Substitutions in a nanobody against thioredoxin-2

The target, thioredoxin-2 from Ecdysozoa: MVGEVCLIENLEDLTSKLEKAGDKLVVIDFFAIWCGPCKMIGPKVAELAKEMEDVIFLKVDVDECEDVAAQYQISSMPTFVFIKNSKVLESFAGANYDKLKNTIQKHK

The starting nanobody: QVQLVESGGALVQPGGSLRLSCAASGFAASSVPQRWYRQAPGKEREWVAGMGKSGKFTSYEDSVKGRFTISRDDARNTVYLQMNSLKPEDTAVYYCNVDLGREYWGQGTQVTVSS

The predicted pose of the binder on its target:
Amino acid sequence: MVGEVCLIENLEDLTSKLEKAGDKLVVIDFFAIWCGPCKMIGPKVAELAKEMEDVIFLKVDVDECEDVAAQYQISSMPTFVFIKNSKVLESFAGANYDKLKNTIQKHK
Amino acid sequence: QVQLVESGGALVQPGGSLRLSCAASGFAASSVPQRWYRQAPGKEREWVAGMGKSGKFTSYEDSVKGRFTISRDDARNTVYLQMNSLKPEDTAVYYCNVDLGREYWGQGTQVTVSS
Repeated sequence: MVGEVCLIENLEDLTSKLEKAGDKLVVIDFFAIWCGPCKMIGPKVAELAKEMEDVIFLKVDVDECEDVAAQYQISSMPTFVFIKNSKVLESFAGANYDKLKNTIQKHK
Repeated sequence: QVQLVESGGALVQPGGSLRLSCAASGFAASSVPQRWYRQAPGKEREWVAGMGKSGKFTSYEDSVKGRFTISRDDARNTVYLQMNSLKPEDTAVYYCNVDLGREYWGQGTQVTVSS
């Protein structure tokens, strides 16, 4: 989990990972394999996960986990959701790497 | 037999609109994600838009966001790309594409935006 972007398998898996995160910032990358911008930013998110061991990075394939995507009201990809202590701090859509980094620094 | 047939390409003036169609046969369009690509002369084919199999999730290349809309009519087994506020840089051959274990492509439809 630390140092990598962990693929979420289902809602129970997400709940478990959020509980295990303690008070660390959790970043969820909602993506789809057919999404061009998701493919472009994905490697950059993986680099952040290696650099920021104090932040938990998760990813959710919306086609494989529609129930998770519905719970977070996801319709556009990529969408990043920022969580601390199991509460959503904010979210935004779009493959904006600078905004991703700034938002992480804001909340970690 | 899996087949994709694009239509609707035309010559239009800047600011105009077109709706492209991709008629699918040999599979249900609702069973897989759909994608639109385009290729301008002398350039590599680029991804334009995609939609998940449920129809609930979409994504667009930045230069077309707010101008292009992907949609699907399951009764007609047809995927659409509505293109508004067309610009000369949108000039390209547009292709629809699916992955059913291997990728399938239509023959493409030419869109030309010129005054």

Numbering runs sequentially along each chain, without an antibody scheme. The target site spans W34, C35, G36 and P37 of the thioredoxin active-site motif, the patch around V62, D63 and E66, and the loop from I74 to M77. The nanobody meets it with CDR1, CDR2 and framework W47. Nothing here has been assayed: all structures and effects on binding are model predictions. Each mutant is made from, and compared with, the incumbent, the best design so far.

The first mutant is G52->L, at a CDR2 glycine that grazes target W34 and D63. Predicted binding is far weaker, and no reliable pose emerges. There is probably too little room here for leucine.

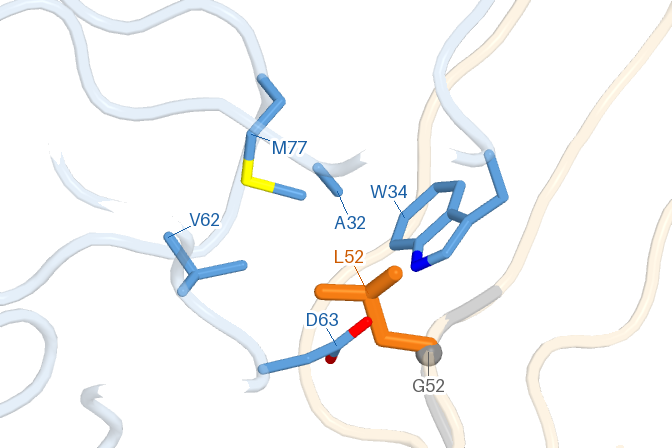
G52->L overlaid on the incumbent's pose near target W34, V62 and D63, with the old side chain gray, the new orange and target residues blue. Throughout, dashed lines are the polar contacts of just the one model drawn; only those that persist from model to model count as bonds in the text.

In P33->K + M51->Y, the CDR1 proline rests against target W34, which the CDR2 methionine only brushes. The modelled interface deteriorates sharply, leaving no trustworthy pose. Both replacements are bigger, and either could disturb the fit around the tryptophan.

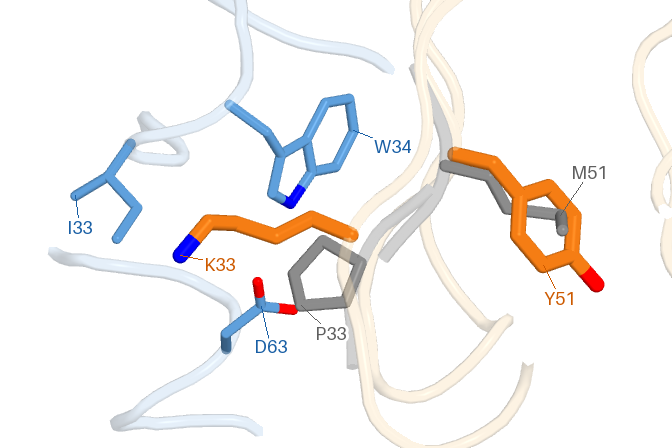
P33->K + M51->Y beside target I33, W34 and D63.

S54->K + S59->L changes two CDR2 serines. S54 skims target E66, while S59 lies against target W34 and C35 and hydrogen-bonds to the M77 backbone. Computed binding goes down steeply. K54 still only skims E66, and L59 keeps just W34. Binder K53 gains a salt bridge to target E64, but binder T58 loses its backbone bond to target S75. Loosening this loop contact plausibly outweighs the new charge pair, though neither substitution is isolated.

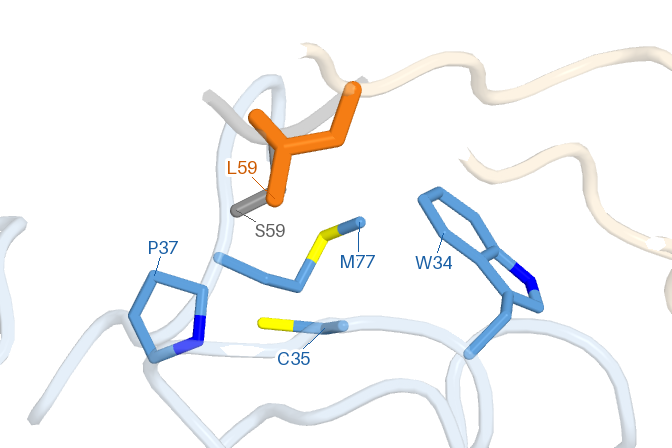
S59->L with target W34, C35, P37 and M77.

T58->P replaces a CDR2 residue whose backbone hydrogen-bonds to that of target S75. The predicted effect is strongly negative. The bond disappears, and binder F57 and S59 lose their packing on target W34 and C35, respectively. Proline has no amide hydrogen and restricts the chain, which likely spoils the backbone pairing.

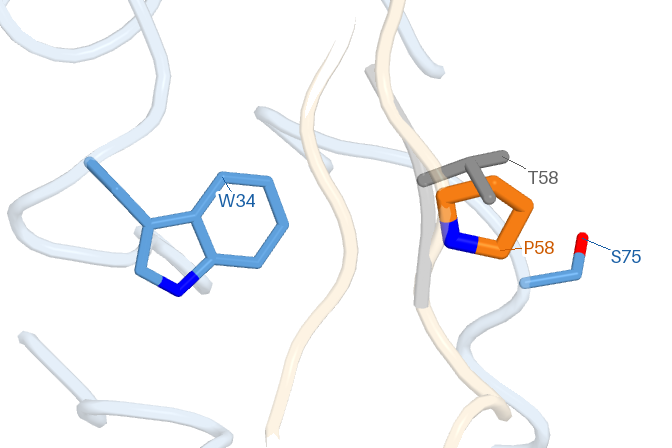
T58->P near target W34 and S75.

Next is G50->E + F57->L, both in CDR2. G50 barely reaches target W34, whereas F57 spreads across target W34, V62, E66, A69, I74, S75 and M77. This mutant is predicted to bind much more weakly and has no dependable pose. A charged side chain may be hard to accommodate beside the tryptophan, but the pair alone cannot establish that.

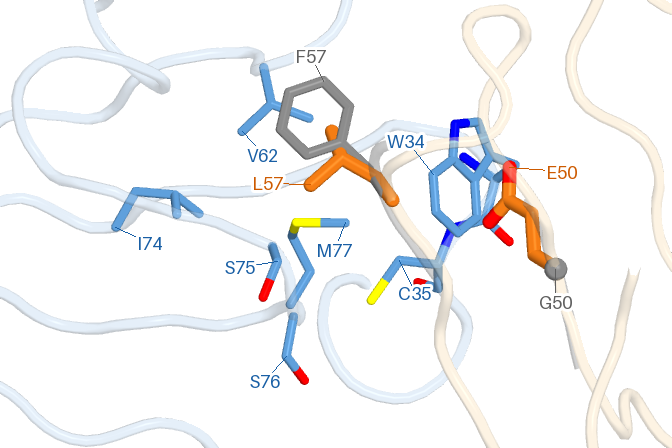
G50->E + F57->L placed on the incumbent's pose, with target W34, V62, I74 and M77.

F57->L alone alters that same broad aromatic contact. Predicted binding is weaker. Leucine holds on to target W34, V62, S75 and M77 but gives up E66, A69 and I74, so its shape may suit the patch less well. The milder result suggests that E50 caused the previous mutant's additional loss.

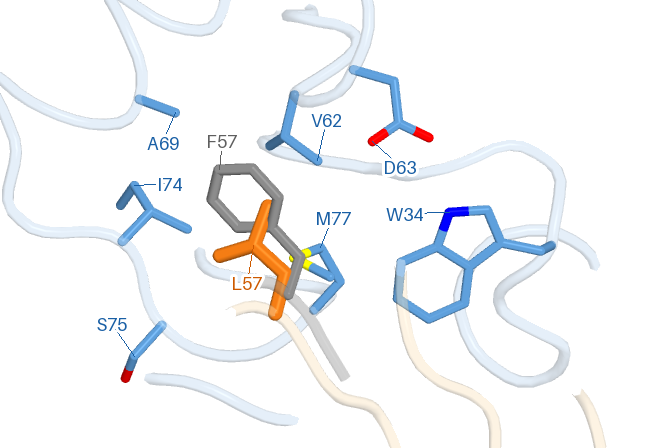
F57->L among target W34, V62, A69, I74 and M77.

F57->V + T58->F changes the phenylalanine along with the threonine paired to target S75. The modelled interface improves, and this mutant becomes the incumbent. V57 sits on target V62, I74, S75 and M77, and the F58 backbone now bonds to M77 as well as S75. The backbone of binder K53 also bonds to target D63, while binder W47 loses its packing on target C35. A smaller residue at 57 may let the backbones pair more closely, but the credit belongs to both substitutions together.

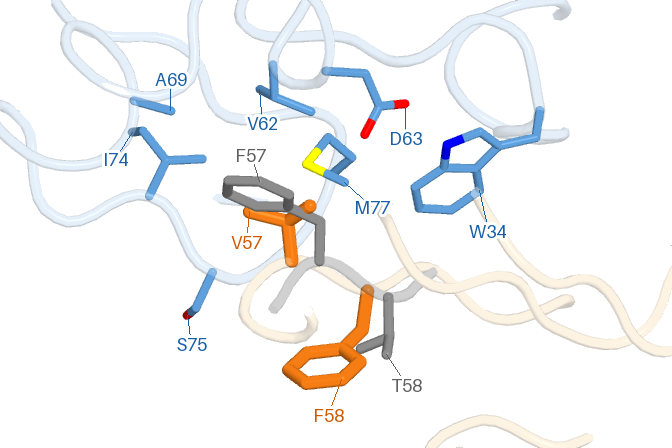
F57->V + T58->F facing target V62, I74, S75 and M77.

G50->R + S59->G involves the glycine near target W34 and the serine that touches target W34, C35 and M77 and bonds to the M77 backbone. Computed binding falls a long way, with no credible pose. Arginine could crowd the tryptophan, and glycine removes the serine hydroxyl; either might be responsible.

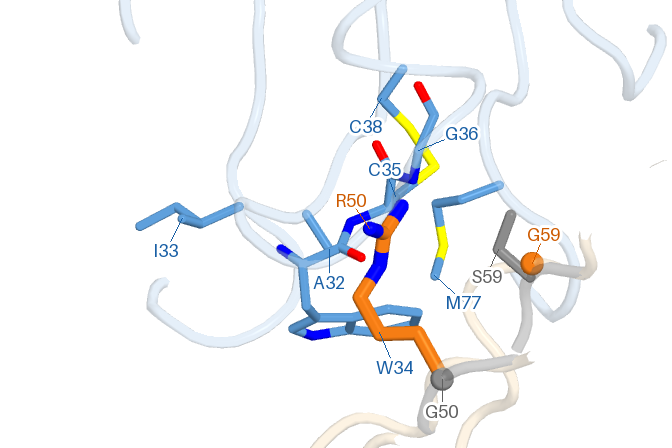
G50->R + S59->G superimposed on the incumbent's pose by target W34, C35 and M77.

M51->V shortens a residue in only marginal contact with target W34. The predicted effect is positive, and valine is carried forward. Its own contact stays marginal, but binder K53 gains a salt bridge to target E66. The benefit seems indirect, perhaps because a compact, β-branched residue positions CDR2 better.

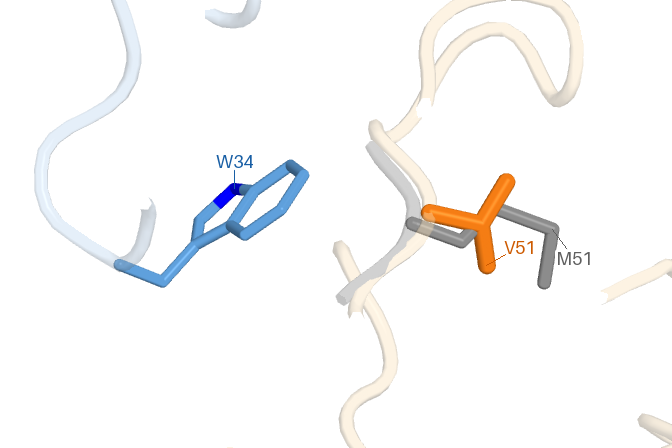
M51->V next to target W34.

G52->S adds a small polar side chain at the glycine bordering target W34 and D63. The mutant is predicted to bind more tightly and takes over as incumbent. Serine lightly touches target V62 as well, and binder V57 now packs against target S76. Serine may steady the loop while fitting a space too tight for leucine.

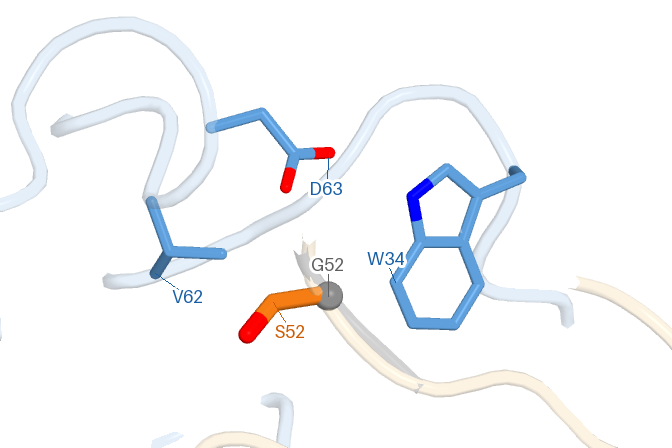
G52->S with target W34, V62 and D63.

S52->L enlarges that serine, which lies at the edge of target W34, V62 and D63. The modelled interface deteriorates badly, and no pose can be trusted. Leucine has now had this effect in two backgrounds, supporting a size limit.

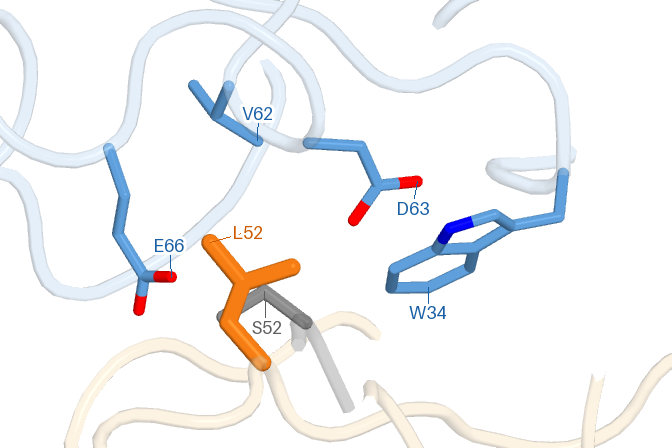
S52->L near target W34, V62, D63 and E66.

V57->G removes the side chain nestled against target V62, I74, S75, S76 and M77. Predicted binding is essentially unchanged, and the incumbent keeps valine. Glycine makes only glancing contact with target W34, I74, S75 and M77. Side-chain packing here apparently matters little in this background, so lost contacts alone are a poor explanation for the earlier F57->L result.

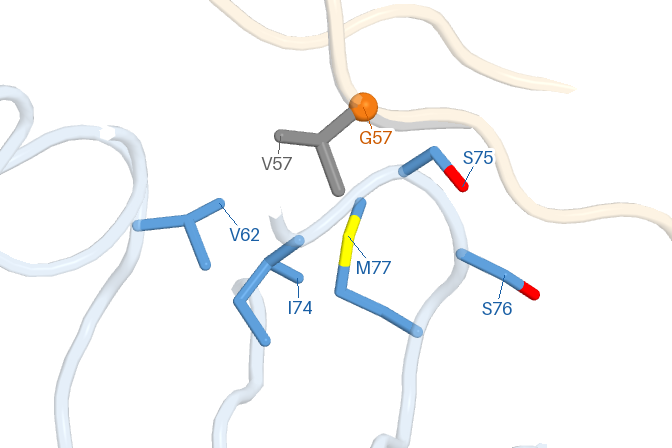
V57->G opposite target V62, I74, S75, S76 and M77.

In P33->I + F58->L, the proline packs against target W34 and D63, and the phenylalanine backbone pairs with target S75 and M77. The predicted effect is heavily negative, with no reliable pose. Leucine could in principle make the same backbone bonds, so the cause may be the loss of proline's shape or of the aromatic ring; the two cannot be separated.

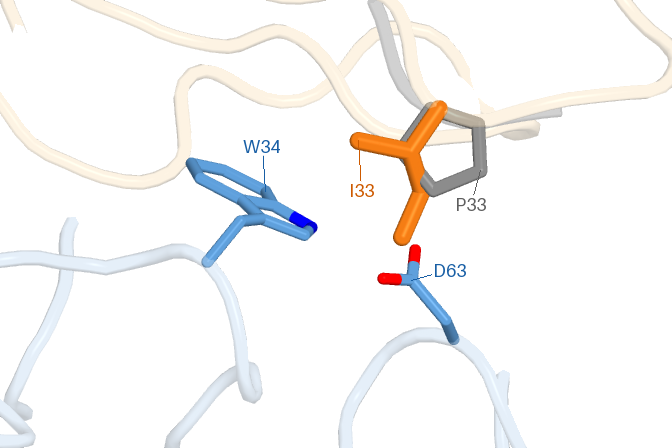
P33->I laid over the incumbent's pose beside target W34 and D63.

V51->Y puts a ring in place of the valine that brushes target W34. Computed binding drops sharply. Tyrosine scarcely touches W34 either, and binder K53 loses its packing on target E66. The contacts explain little of so large a loss, but bulk here may displace CDR2, consistent with valine outperforming methionine.

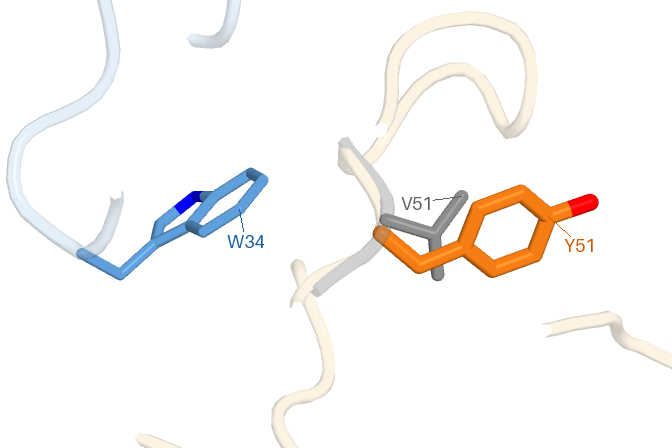
V51->Y alongside target W34.

V57->Y returns an aromatic to the position lying over target V62 and I74 to M77. The mutant is predicted to bind more weakly. Tyrosine reaches target A69 and hydrogen-bonds to E66 and the A70 backbone. Binder S54 and K56 also form polar contacts with E66, but binder K53 loses its salt bridge there and binder P33 leaves target D63. The ring probably shifts the loops into a less favorable arrangement, despite the new bonds.

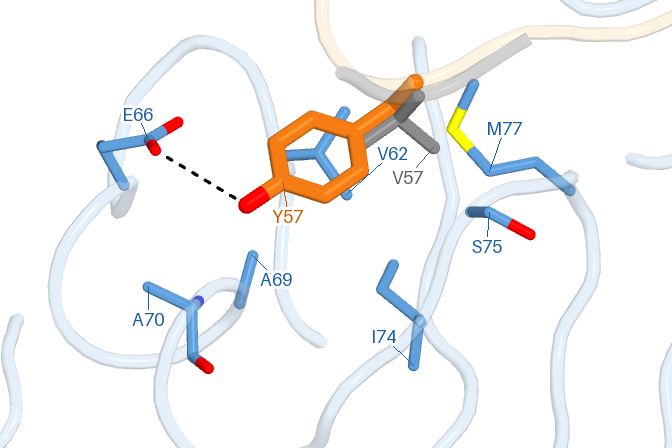
V57->Y among target V62, E66, A69, A70 and I74.

P33->R + S59->G alters the proline on target W34 and D63 and the serine that touches target C35 and bonds to the M77 backbone. Predicted binding is much weaker, and no convincing pose is found. Whatever arginine might gain near the acidic D63 evidently does not offset giving up the proline, the serine or both.

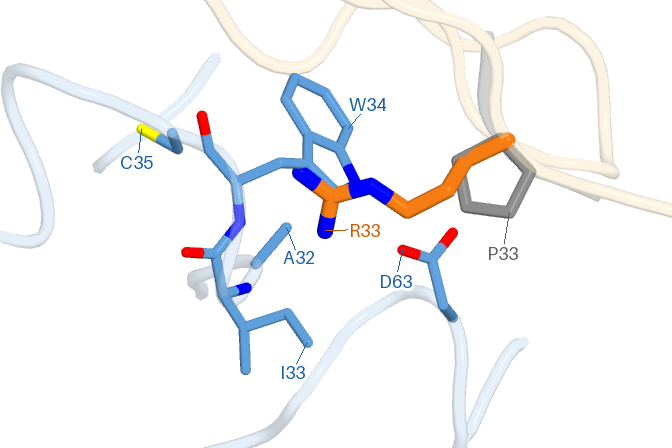
P33->R set on the incumbent's pose near target I33, W34 and D63.

P33->Y changes only the proline against target W34 and D63. The modelled interface deteriorates. Tyrosine keeps those contacts and adds target I33, but binder W47 loses its hydrogen bond to the target W34 backbone. The compact proline likely seats the tryptophan better than a larger residue does.

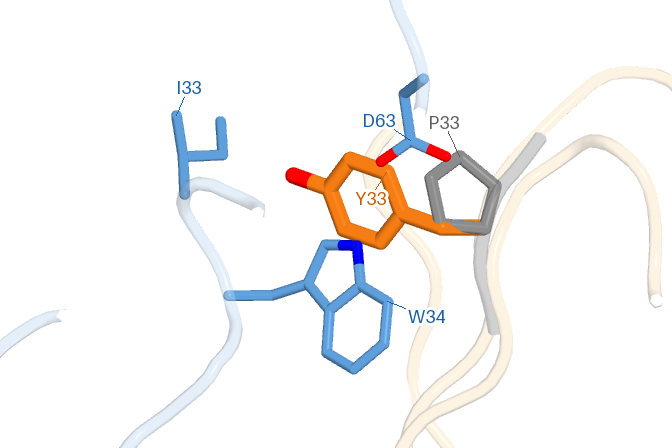
P33->Y against target I33, W34 and D63.

The best design carries M51->V + G52->S + F57->V + T58->F. It is predicted to bind far more tightly than the start, with a confidently modelled interface.

Its sequence: QVQLVESGGALVQPGGSLRLSCAASGFAASSVPQRWYRQAPGKEREWVAGVSKSGKVFSYEDSVKGRFTISRDDARNTVYLQMNSLKPEDTAVYYCNVDLGREYWGQGTQVTVSS

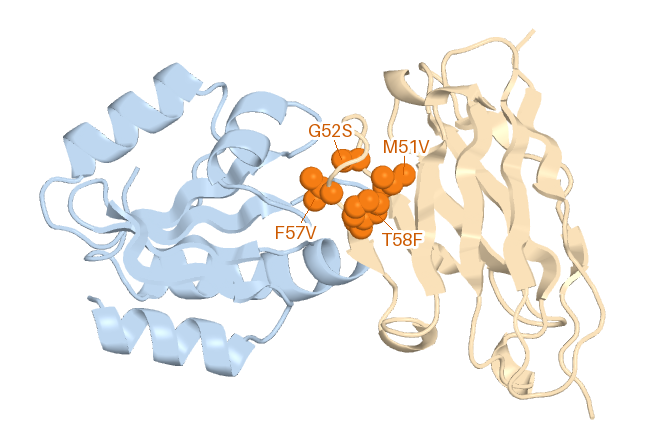
The final complex, with the target pale blue, the binder pale orange and the side chains that differ from the start as orange spheres.

The predictions favor a binder that fits closely around target W34 and pairs its backbone with target S75 and M77. Binder P33, R35 and W47 surround the tryptophan, with W47 also covering target C35 to P37, although R35 and W47 were never varied. Position 58 needs a backbone able to hydrogen-bond, and phenylalanine serves well alongside V57. S59 adds a bond to the target M77 backbone. At the acidic edge, binder K53 engages target D63 and E66, and the predictions tend to favor designs that keep its salt bridge to E66.

Small side chains are preferred in the heart of CDR2: valine at 51, serine at 52, and valine or glycine at 57. The predictions argue against tyrosine at 33, 51 or 57, leucine at 52 or 57, proline at 58 and probably a long charged residue at 50. Replacements of G50 and S59 fared poorly only in combinations, so the case for keeping them is less certain. Extra contacts are unlikely to help if they disturb the fit around target W34 or the backbone pairing.